# Nanobody substitutions at the surface of a plant CHCH domain-containing protein

The target was a CHCH domain-containing protein from flowering plants (Mesangiospermae). The site lay along one of its helices and the neighboring N-terminal loop, a surface with both acidic and basic side chains. The binder was a nanobody of 119 residues.

Target sequence: MDSTMDVSGEPIPTSSVLMAAAKHIGTRCRGENIAFLKCKKDDPNPEKCLDKGRQVTECVLHLLRDLHQNCSKEMDAYAGCMYYHTNEFELCRKEQQAFEKACPF

Starting nanobody: EVQLQESGGGLVQAGGSLRLSCAASGRTSSLLKMGWFRQAPGKEREFVAEITWSGKYTYYADSVKGRFTISRDNAKNTVYLQMNSLKPEDTAVYYCAAAVGVILAYEYWGQGTQVTVSS

Co-folded model of the target and the binder:
Amino acid sequence: MDSTMDVSGEPIPTSSVLMAAAKHIGTRCRGENIAFLKCKKDDPNPEKCLDKGRQVTECVLHLLRDLHQNCSKEMDAYAGCMYYHTNEFELCRKEQQAFEKACPF
Amino acid sequence: EVQLQESGGGLVQAGGSLRLSCAASGRTSSLLKMGWFRQAPGKEREFVAEITWSGKYTYYADSVKGRFTISRDNAKNTVYLQMNSLKPEDTAVYYCAAAVGVILAYEYWGQGTQVTVSS
Repeated sequence: MDSTMDVSGEPIPTSSVLMAAAKHIGTRCRGENIAFLKCKKDDPNPEKCLDKGRQVTECVLHLLRDLHQNCSKEMDAYAGCMYYHTNEFELCRKEQQAFEKACPF
Repeated sequence: EVQLQESGGGLVQAGGSLRLSCAASGRTSSLLKMGWFRQAPGKEREFVAEITWSGKYTYYADSVKGRFTISRDNAKNTVYLQMNSLKPEDTAVYYCAAAVGVILAYEYWGQGTQVTVSS
């Protein structure tokens, strides 16, 4: 059974948790993602974009903490379902709908 | 390899203030966040506050909200914990901690600095 938070309260960004929150991440961290991608496109030196990449990570981790605070039961159920079914979305539609109702984009 | 050095601990009267500093050195380009934890005698270490590398996000334990402020100085790789309205229950060894890269758990820890709040 998968958990979205460890015992110390830090978010755990496993592949199932990230896939469960993918729409929220795409919506709420859009600016950070665009800035990182623009930096990577404009500058071939990967070290020049480390700060932008860190900002994406910070946004994602902040978002996961907010989701856990507001809809942990629904998030854990959806991420756990996705973990059990290896991210097969169609097998977890009920859990997805409950999660998106509890925490809209 | 990140090394953390705390300073600023000491003895202070209840209601007083104290400012802890934590200087980070070594491979600091991979730091994701830094934070403060504390451990009172006979108790488990507990989270106090954390700040992300950018400084954009801060988080506090409920027991210190409104009294403690975490901040960072980008130029010095230094994180501060401003502790106001101190209470005897804040007495503890305070540890600076850092998390790097994609690792979520705090991997690097300082030696700790003693804070004692007398009534």

Every structure and outcome described here was computed, and none was measured. Residues are numbered sequentially along each chain, without an antibody numbering scheme.

In the starting model, the binder's CDR1 hydrogen-bonded to target Arg54, CDR2 lay against target Glu58, His62 and Arg65, and CDR3 touched target Leu61. Salt bridges joined binder Lys33 to target Glu10 and binder Glu50 to target Arg65. Each variant was made from the current lead, initially the starting nanobody, and compared with it. All substitutions were in the binder.

## 1. Position 29

With asparagine in place of Ser29 in CDR1, the calculation showed no real preference, and the current lead was kept. Both residues hydrogen-bonded to target Arg54 through the backbone. Such a bond needs no particular side chain, which probably explains the tolerance.

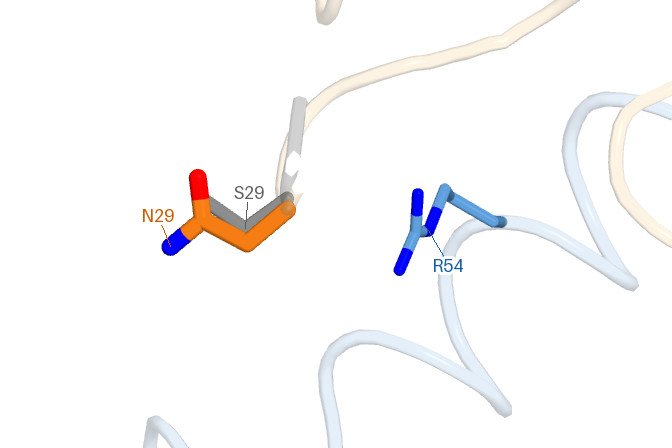
Asparagine (orange) in place of Ser29 (gray), with target Arg54 in blue. In every panel, a dashed line is a polar contact in that particular model; some don't hold up in repeat predictions, and the text doesn't count them.

## 2. Position 59

Tryptophan in place of Tyr59 in CDR2 was disfavored by the calculation and was not retained. The tyrosine had hydrogen-bonded to target His62 and rested against both His62 and Arg65. The variant could not be placed reliably on the target. Tryptophan is bulkier and has no hydroxyl, so an aromatic ring alone may not be enough here.

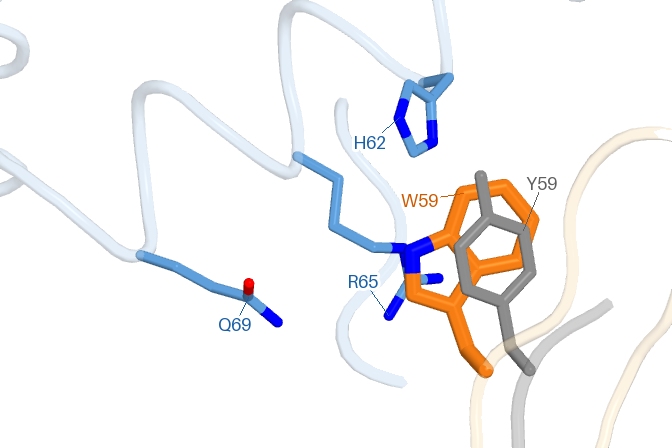
Tryptophan in place of Tyr59, with target His62, Arg65 and Gln69.

## 3. Position 59

The calculation disfavored isoleucine in place of Tyr59, leaving the current lead unchanged. The binding geometry was again uncertain. Isoleucine offers neither a flat ring to lie against target His62 and Arg65 nor a polar group for His62. Together with the tryptophan result, this suggested that the site suits tyrosine's combination of shape and hydrogen bonding.

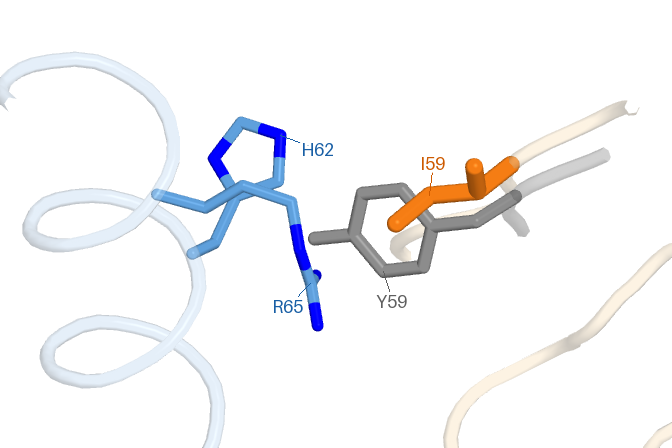
Isoleucine in place of Tyr59, with target His62 and Arg65.

## 4. Positions 31, 33 and 52

A variant with arginine in place of Leu31, valine in place of Lys33 and serine in place of Thr52 was disfavored and set aside. No dependable complex emerged. Valine could not reproduce the salt bridge from Lys33 to target Glu10, and arginine added positive charge where the Leu31 backbone had bonded to target Arg54. Serine lacked a methyl group of Thr52, which had contacted target Glu58. Any of these could have contributed.

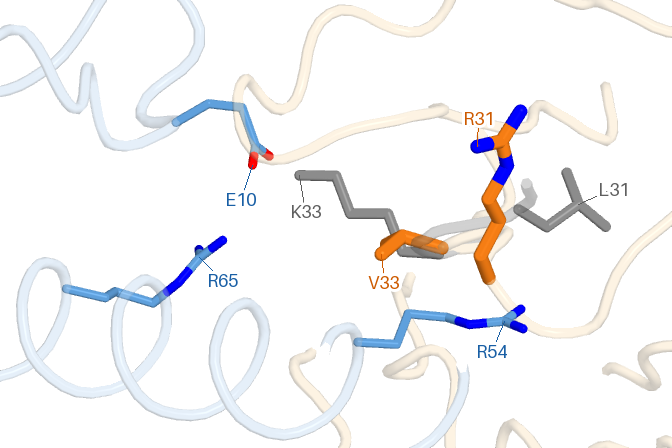
Arginine in place of Leu31 and valine in place of Lys33, overlaid on the earlier pose, with target Glu10, Arg54 and Arg65.

## 5. Position 57

Leucine in place of Tyr57 in CDR2 was disfavored by the calculation and was dropped. The tyrosine had lain against target Glu58 and His62, whereas the variant had no well-defined position. A shorter, branched side chain probably covers this stretch of helix less well than a broad ring.

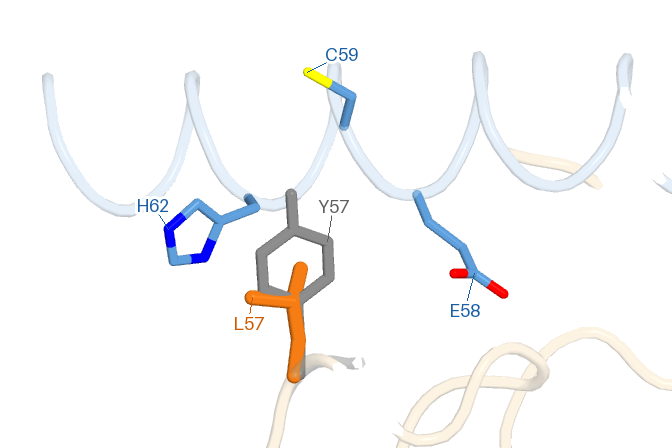
Leucine in place of Tyr57, overlaid on the earlier pose, with target Glu58, Cys59 and His62.

## 6. Position 54

Arginine in place of Ser54 in CDR2 was disfavored, so the serine stayed. It had hydrogen-bonded to target Glu58 through both backbone and side chain, and the variant's placement was unreliable. Although arginine complements glutamate in charge, its long side chain may be unable to reproduce the close geometry of a small hydroxyl.

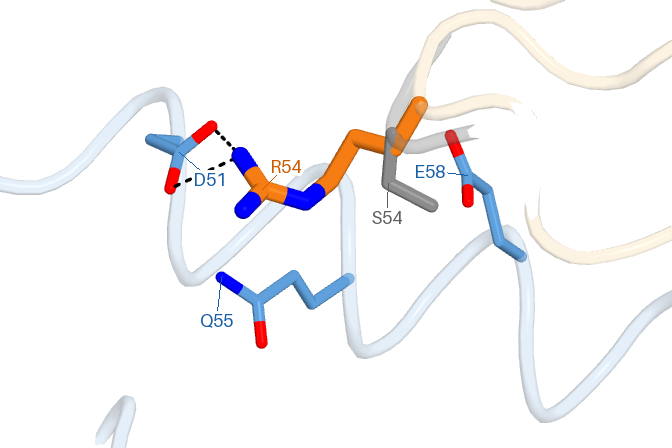
Arginine in place of binder Ser54, with target Asp51, Gln55 and Glu58.

## 7. Position 101

The calculation favored leucine in place of Gly101 in CDR3, and this variant became the current lead. Glycine had made no consistent contact, while leucine settled against target Arg54 and Thr57. The added nonpolar surface apparently outweighed two losses elsewhere: the hydrogen bond from binder Thr52 to target Glu58 and the contact of binder Leu104 with target Leu61.

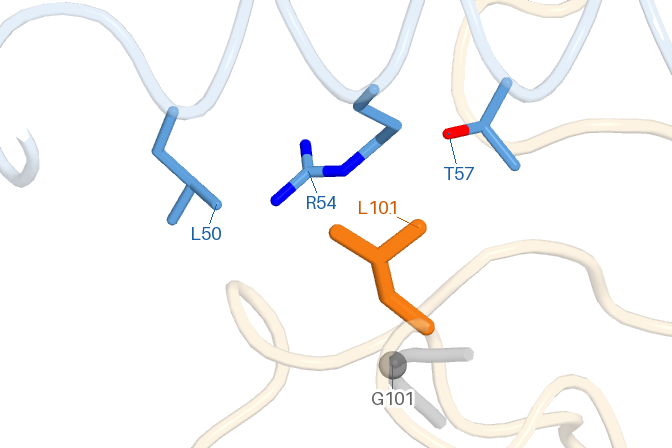
Leucine in place of Gly101, with target Leu50, Arg54 and Thr57.

## 8. Positions 33, 57 and 101

Combining serine in place of Lys33, glutamine in place of Tyr57 and methionine in place of Leu101 was strongly disfavored, and none was kept. The model left the orientation unresolved. The substitutions removed the charge paired with target Glu10 and the ring covering target Glu58, Cys59 and His62, and put a more flexible side chain where leucine had met target Arg54 and Thr57. Their effects could not be separated.

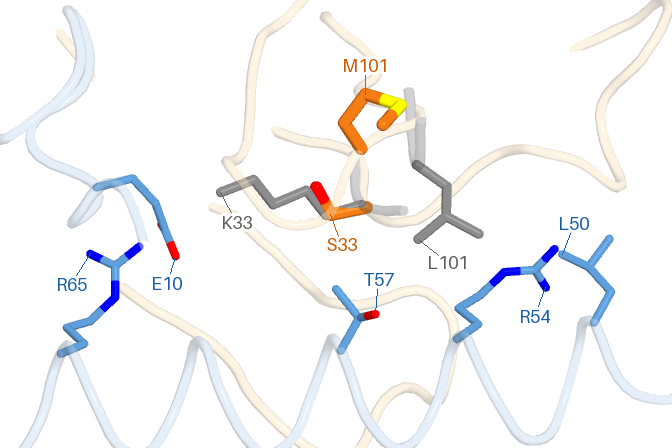
Methionine in place of Leu101 and serine in place of Lys33, overlaid on the earlier pose, with target Glu10, Leu50, Arg54, Thr57 and Arg65.

## 9. Positions 29, 32 and 59

Tyrosine in place of Ser29, methionine in place of Leu32 and asparagine in place of Tyr59 were together strongly disfavored and discarded. No trustworthy arrangement was found. Ser29 had bonded to target Arg54 through its backbone, and Leu32 had only grazed the helix. Losing the Tyr59 contacts with target His62 and Arg65 was a plausible cause, given variants 2 and 3, but was not isolated.

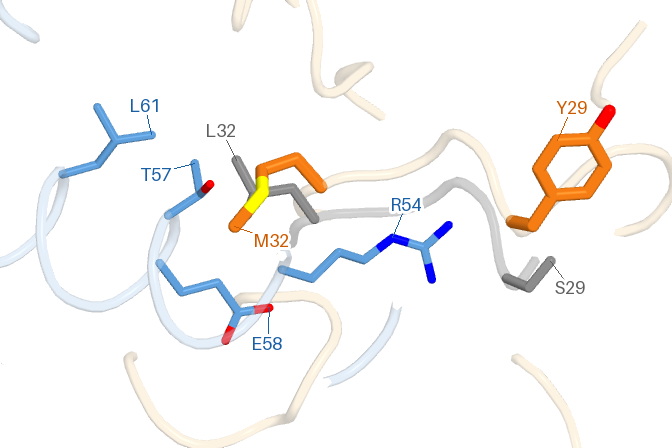
Methionine in place of Leu32 and tyrosine in place of Ser29, with target Arg54, Thr57, Glu58 and Leu61.

## 10. Positions 29, 52 and 106

Alanine in place of Ser29, lysine in place of Thr52 and phenylalanine in place of Tyr106 were jointly favored by the calculation, and all three were carried forward. Alanine preserved the backbone bond to target Arg54. Threonine had touched only target Glu58, whereas lysine also reached Leu61 and formed a salt bridge with Glu10, despite lying near the positive Arg65.

In CDR3, Tyr106 had merely brushed target Ser8, but phenylalanine rested against both Val7 and Ser8. Binder Lys33 also ceased to sit close to target Arg65. Better charge pairing and nonpolar contact may both have helped.

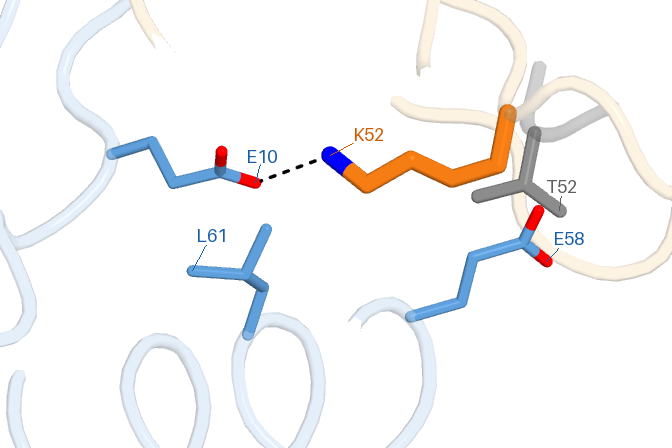
Lysine in place of Thr52, with target Glu10, Glu58 and Leu61.

## 11. Positions 30, 100 and 105

With arginine in place of Ser30, glycine in place of Val100 and glutamine in place of Ala105, the variant was favored and became the current lead. Serine had only skimmed target Arg54, while arginine lay against target Leu50. Glutamine reached target Asp6 and Ile12, where alanine had made no lasting contact. Position 100 had no consistent partner before or after, and binder Leu101 lost its contact with target Thr57. The longer side chains probably helped by widening the interface, though neither was tested alone.

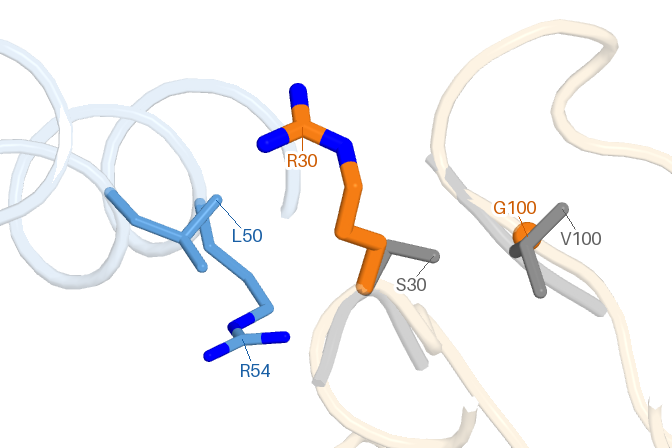
Arginine in place of Ser30 and glycine in place of Val100, with target Leu50 and Arg54.

## 12. Positions 32, 54 and 104

The calculation strongly disfavored phenylalanine in place of Leu32, tyrosine in place of Ser54 and isoleucine in place of Leu104, so the current lead stood. The variant's position was uncertain. Leu32 had fitted against target Thr57 and Leu61, Ser54 had bonded to target Glu58, and Leu104 had met target Pro13. The larger rings may have crowded the helix, although the altered branching at 104 could also have mattered.

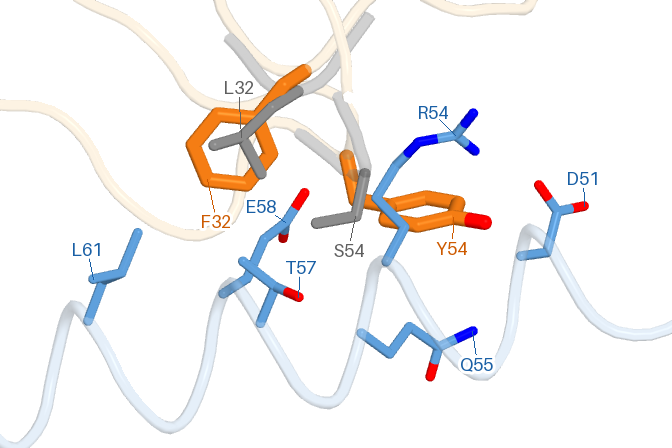
Phenylalanine in place of Leu32 and tyrosine in place of binder Ser54, with target Asp51, Arg54, Gln55, Thr57, Glu58 and Leu61.

## 13. Positions 33, 53 and 59

A variant carrying asparagine in place of Lys33, lysine in place of Trp53 and threonine in place of Tyr59 was strongly disfavored and was not adopted. The nanobody took up a different pose. Lys33 had formed salt bridges with target Asp6 and Glu10, and Tyr59 had engaged target His62 and Arg65, but neither replacement held a contact. Trp53 had met target Arg54 and Glu58, whereas the lysine lay by target Ile12 and Pro13. Removing several anchors at once probably released the original orientation.

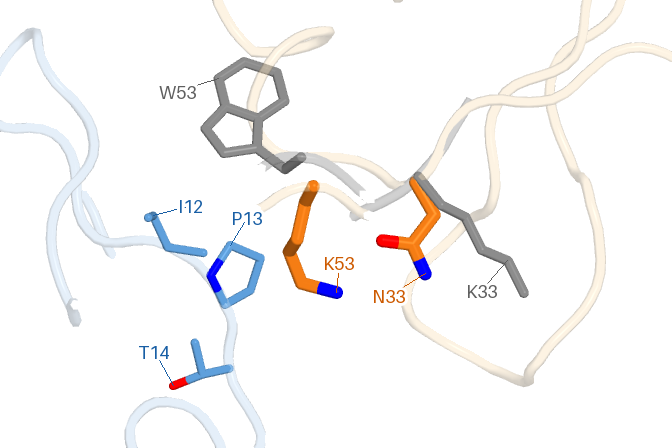
Lysine in place of Trp53 and asparagine in place of Lys33, with the old binder overlaid on the new pose and target Ile12, Pro13 and Thr14 drawn.

## 14. Positions 33, 59 and 104

Alanine in place of Lys33, leucine in place of Tyr59 and aspartate in place of Leu104 gave a strongly disfavored variant, which was dropped. The complex was poorly defined. Alanine could not pair with target Asp6 or Glu10, leucine could not hydrogen-bond to target His62, and aspartate put a charge where a nonpolar side chain had met target Pro13. Each was a plausible liability.

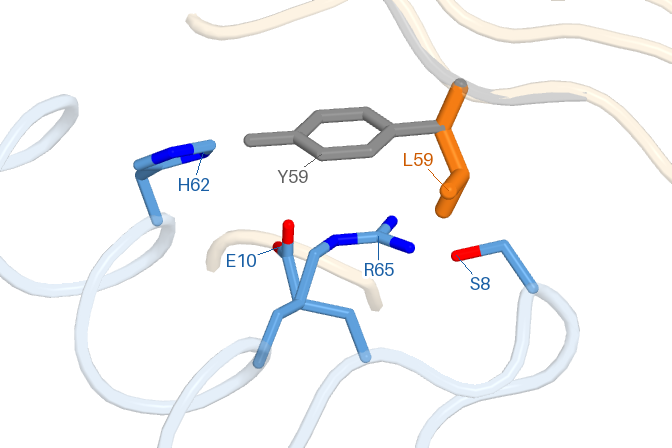
Leucine in place of Tyr59, overlaid on the earlier pose, with target Ser8, Glu10, His62 and Arg65.

## 15. Positions 29, 52 and 105

Serine in place of Ala29, threonine in place of Lys52 and arginine in place of Gln105 were disfavored as a set and not retained. The backbone bond from position 29 to target Arg54 survived. Threonine kept contact with target Glu58 but lost Leu61 and the Glu10 salt bridge. Arginine, despite its complementary charge, only grazed target Asp6 and gave up Ile12, and binder Phe106 lost target Ser8. A weaker hold on the loop probably contributed.

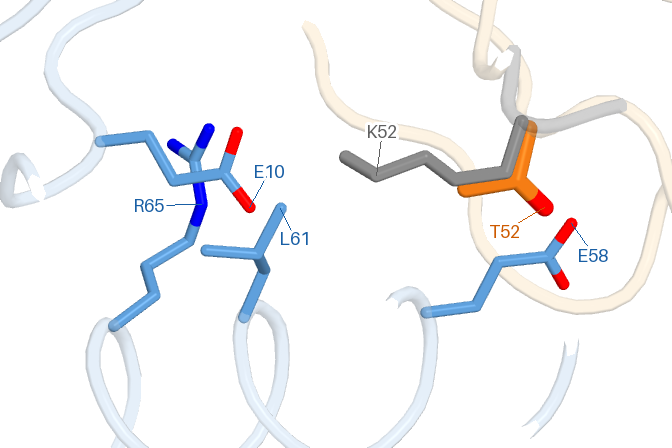
Threonine in place of Lys52, with target Glu10, Glu58, Leu61 and Arg65.

## 16. Positions 30, 52 and 105

Serine in place of Arg30, threonine in place of Lys52 and aspartate in place of Gln105 were strongly disfavored by the calculation, and the current lead remained. Serine gave up target Leu50, and threonine again lost target Glu10 and Leu61. Aspartate lost target Ile12 and set a negative charge against target Asp6, while binder Tyr57 lost target Cys59. Repulsion and the missing Leu50 contact may explain the larger setback than in variant 15.

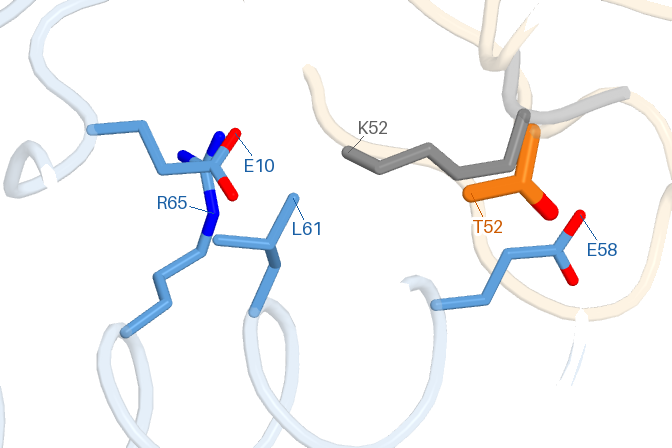
Threonine in place of Lys52, shown among target Glu10, Glu58, Leu61 and Arg65.

## 17. Positions 30, 54 and 57

The calculation strongly disfavored glutamate in place of Arg30 combined with arginine in place of Ser54 and asparagine in place of Tyr57, and none was carried forward. No reliable placement resulted. Arg30 had contacted target Leu50, Ser54 had bonded to target Glu58, and Tyr57 had covered target Glu58, Cys59 and His62. The substitution at 54 had already been disfavored alone, as had another loss of the ring at 57, so glutamate's role was unclear.

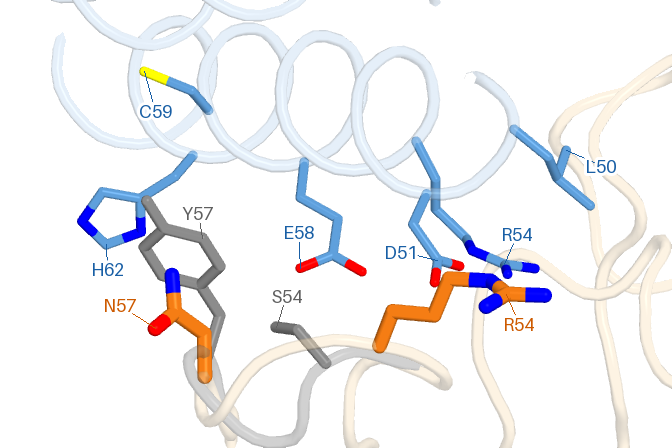
Asparagine in place of Tyr57 and arginine in place of binder Ser54, overlaid on the earlier pose, with target Leu50, Asp51, Arg54, Glu58, Cys59 and His62.

## 18. Positions 31, 50 and 57

With aspartate in place of Leu31, aspartate in place of Glu50 and histidine in place of Tyr57, the variant was strongly disfavored and set aside. Its orientation remained doubtful. Binder Glu50 had bonded to target Ser8 and paired with target Arg65, despite the nearby Glu10, and a shorter acid might not reach. Histidine offered a smaller ring to the helix. Leu31 had bonded to target Arg54 through its backbone, so the contacts said little about that substitution.

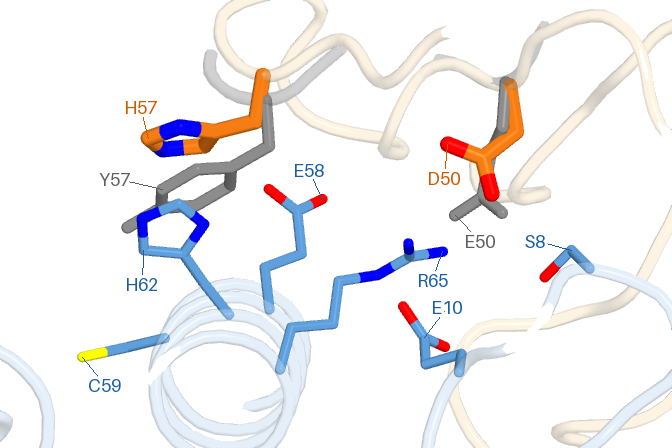
Histidine in place of Tyr57 and aspartate in place of Glu50, overlaid on the earlier pose, with target Ser8, Glu10, Glu58, Cys59, His62 and Arg65.

## 19. Position 106

Histidine in place of Phe106 was strongly disfavored by the calculation, and the phenylalanine was kept. Histidine still touched target Val7 but lost Ser8, and binder Gln105 lost target Ile12. A smaller, more polar ring probably supports this part of the interface less well, although these modest changes did not fully explain so large an effect.

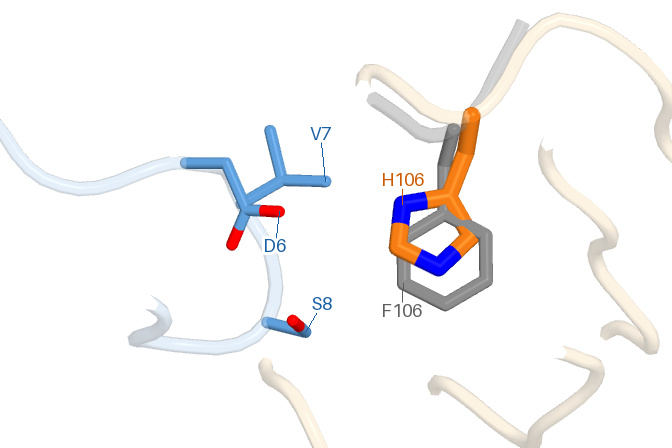
Histidine in place of Phe106, with target Asp6, Val7 and Ser8.

## The best design

Variant 11 was the best overall. The calculation strongly favored it over the starting nanobody, and its interface was predicted with confidence. It carried the substitutions Ala29, Arg30, Lys52, Gly100, Leu101, Gln105 and Phe106.

Final nanobody: EVQLQESGGGLVQAGGSLRLSCAASGRTARLLKMGWFRQAPGKEREFVAEIKWSGKYTYYADSVKGRFTISRDNAKNTVYLQMNSLKPEDTAVYYCAAAGLVILQFEYWGQGTQVTVSS

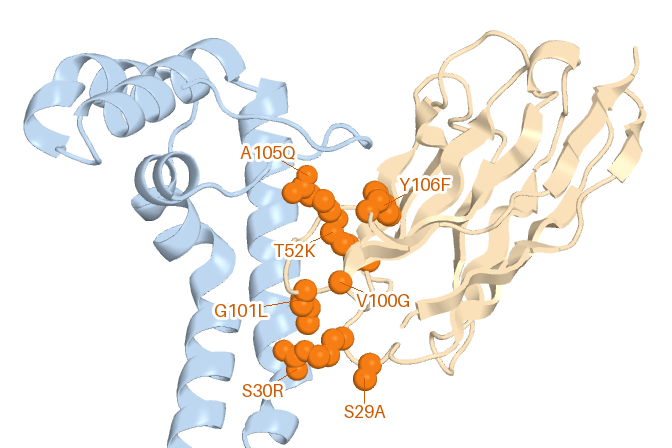
The whole final complex, with the target pale blue, the binder pale orange and the side chains that differ from the start as orange spheres.

## What the predictions favor against this target

Along the helix, the predictions favored tyrosines at binder positions 57 and 59 around target His62, a small hydroxyl at 54 for target Glu58, and leucine at 101 against target Arg54. Each preference had support from a single substitution. Binder Trp53 and Leu32 also lined the helix, and Arg30 extended coverage to target Leu50, but these were varied only in combinations. Positions 29 and 31 contributed backbone bonds, and 29 accepted serine, asparagine or alanine.

At the acidic loop, the best model used binder Lys33 and Lys52 to pair with target Glu10, with Lys33 also reaching Asp6. Binder Glu50 bridged target Ser8 and Arg65. A nonpolar ring was preferred to histidine at 106, where it joined framework Phe37 and Phe47 around target Val7 and Ser8. Binder Leu104 met target Pro13, and the neutral Gln105 lay against target Asp6 and Ile12.

The predictions argue against replacing either CDR2 tyrosine, enlarging Ser54 or putting histidine at 106. On evidence from combined substitutions only, they also discourage removing Lys33 or Lys52 and placing a charge at 104 or 105.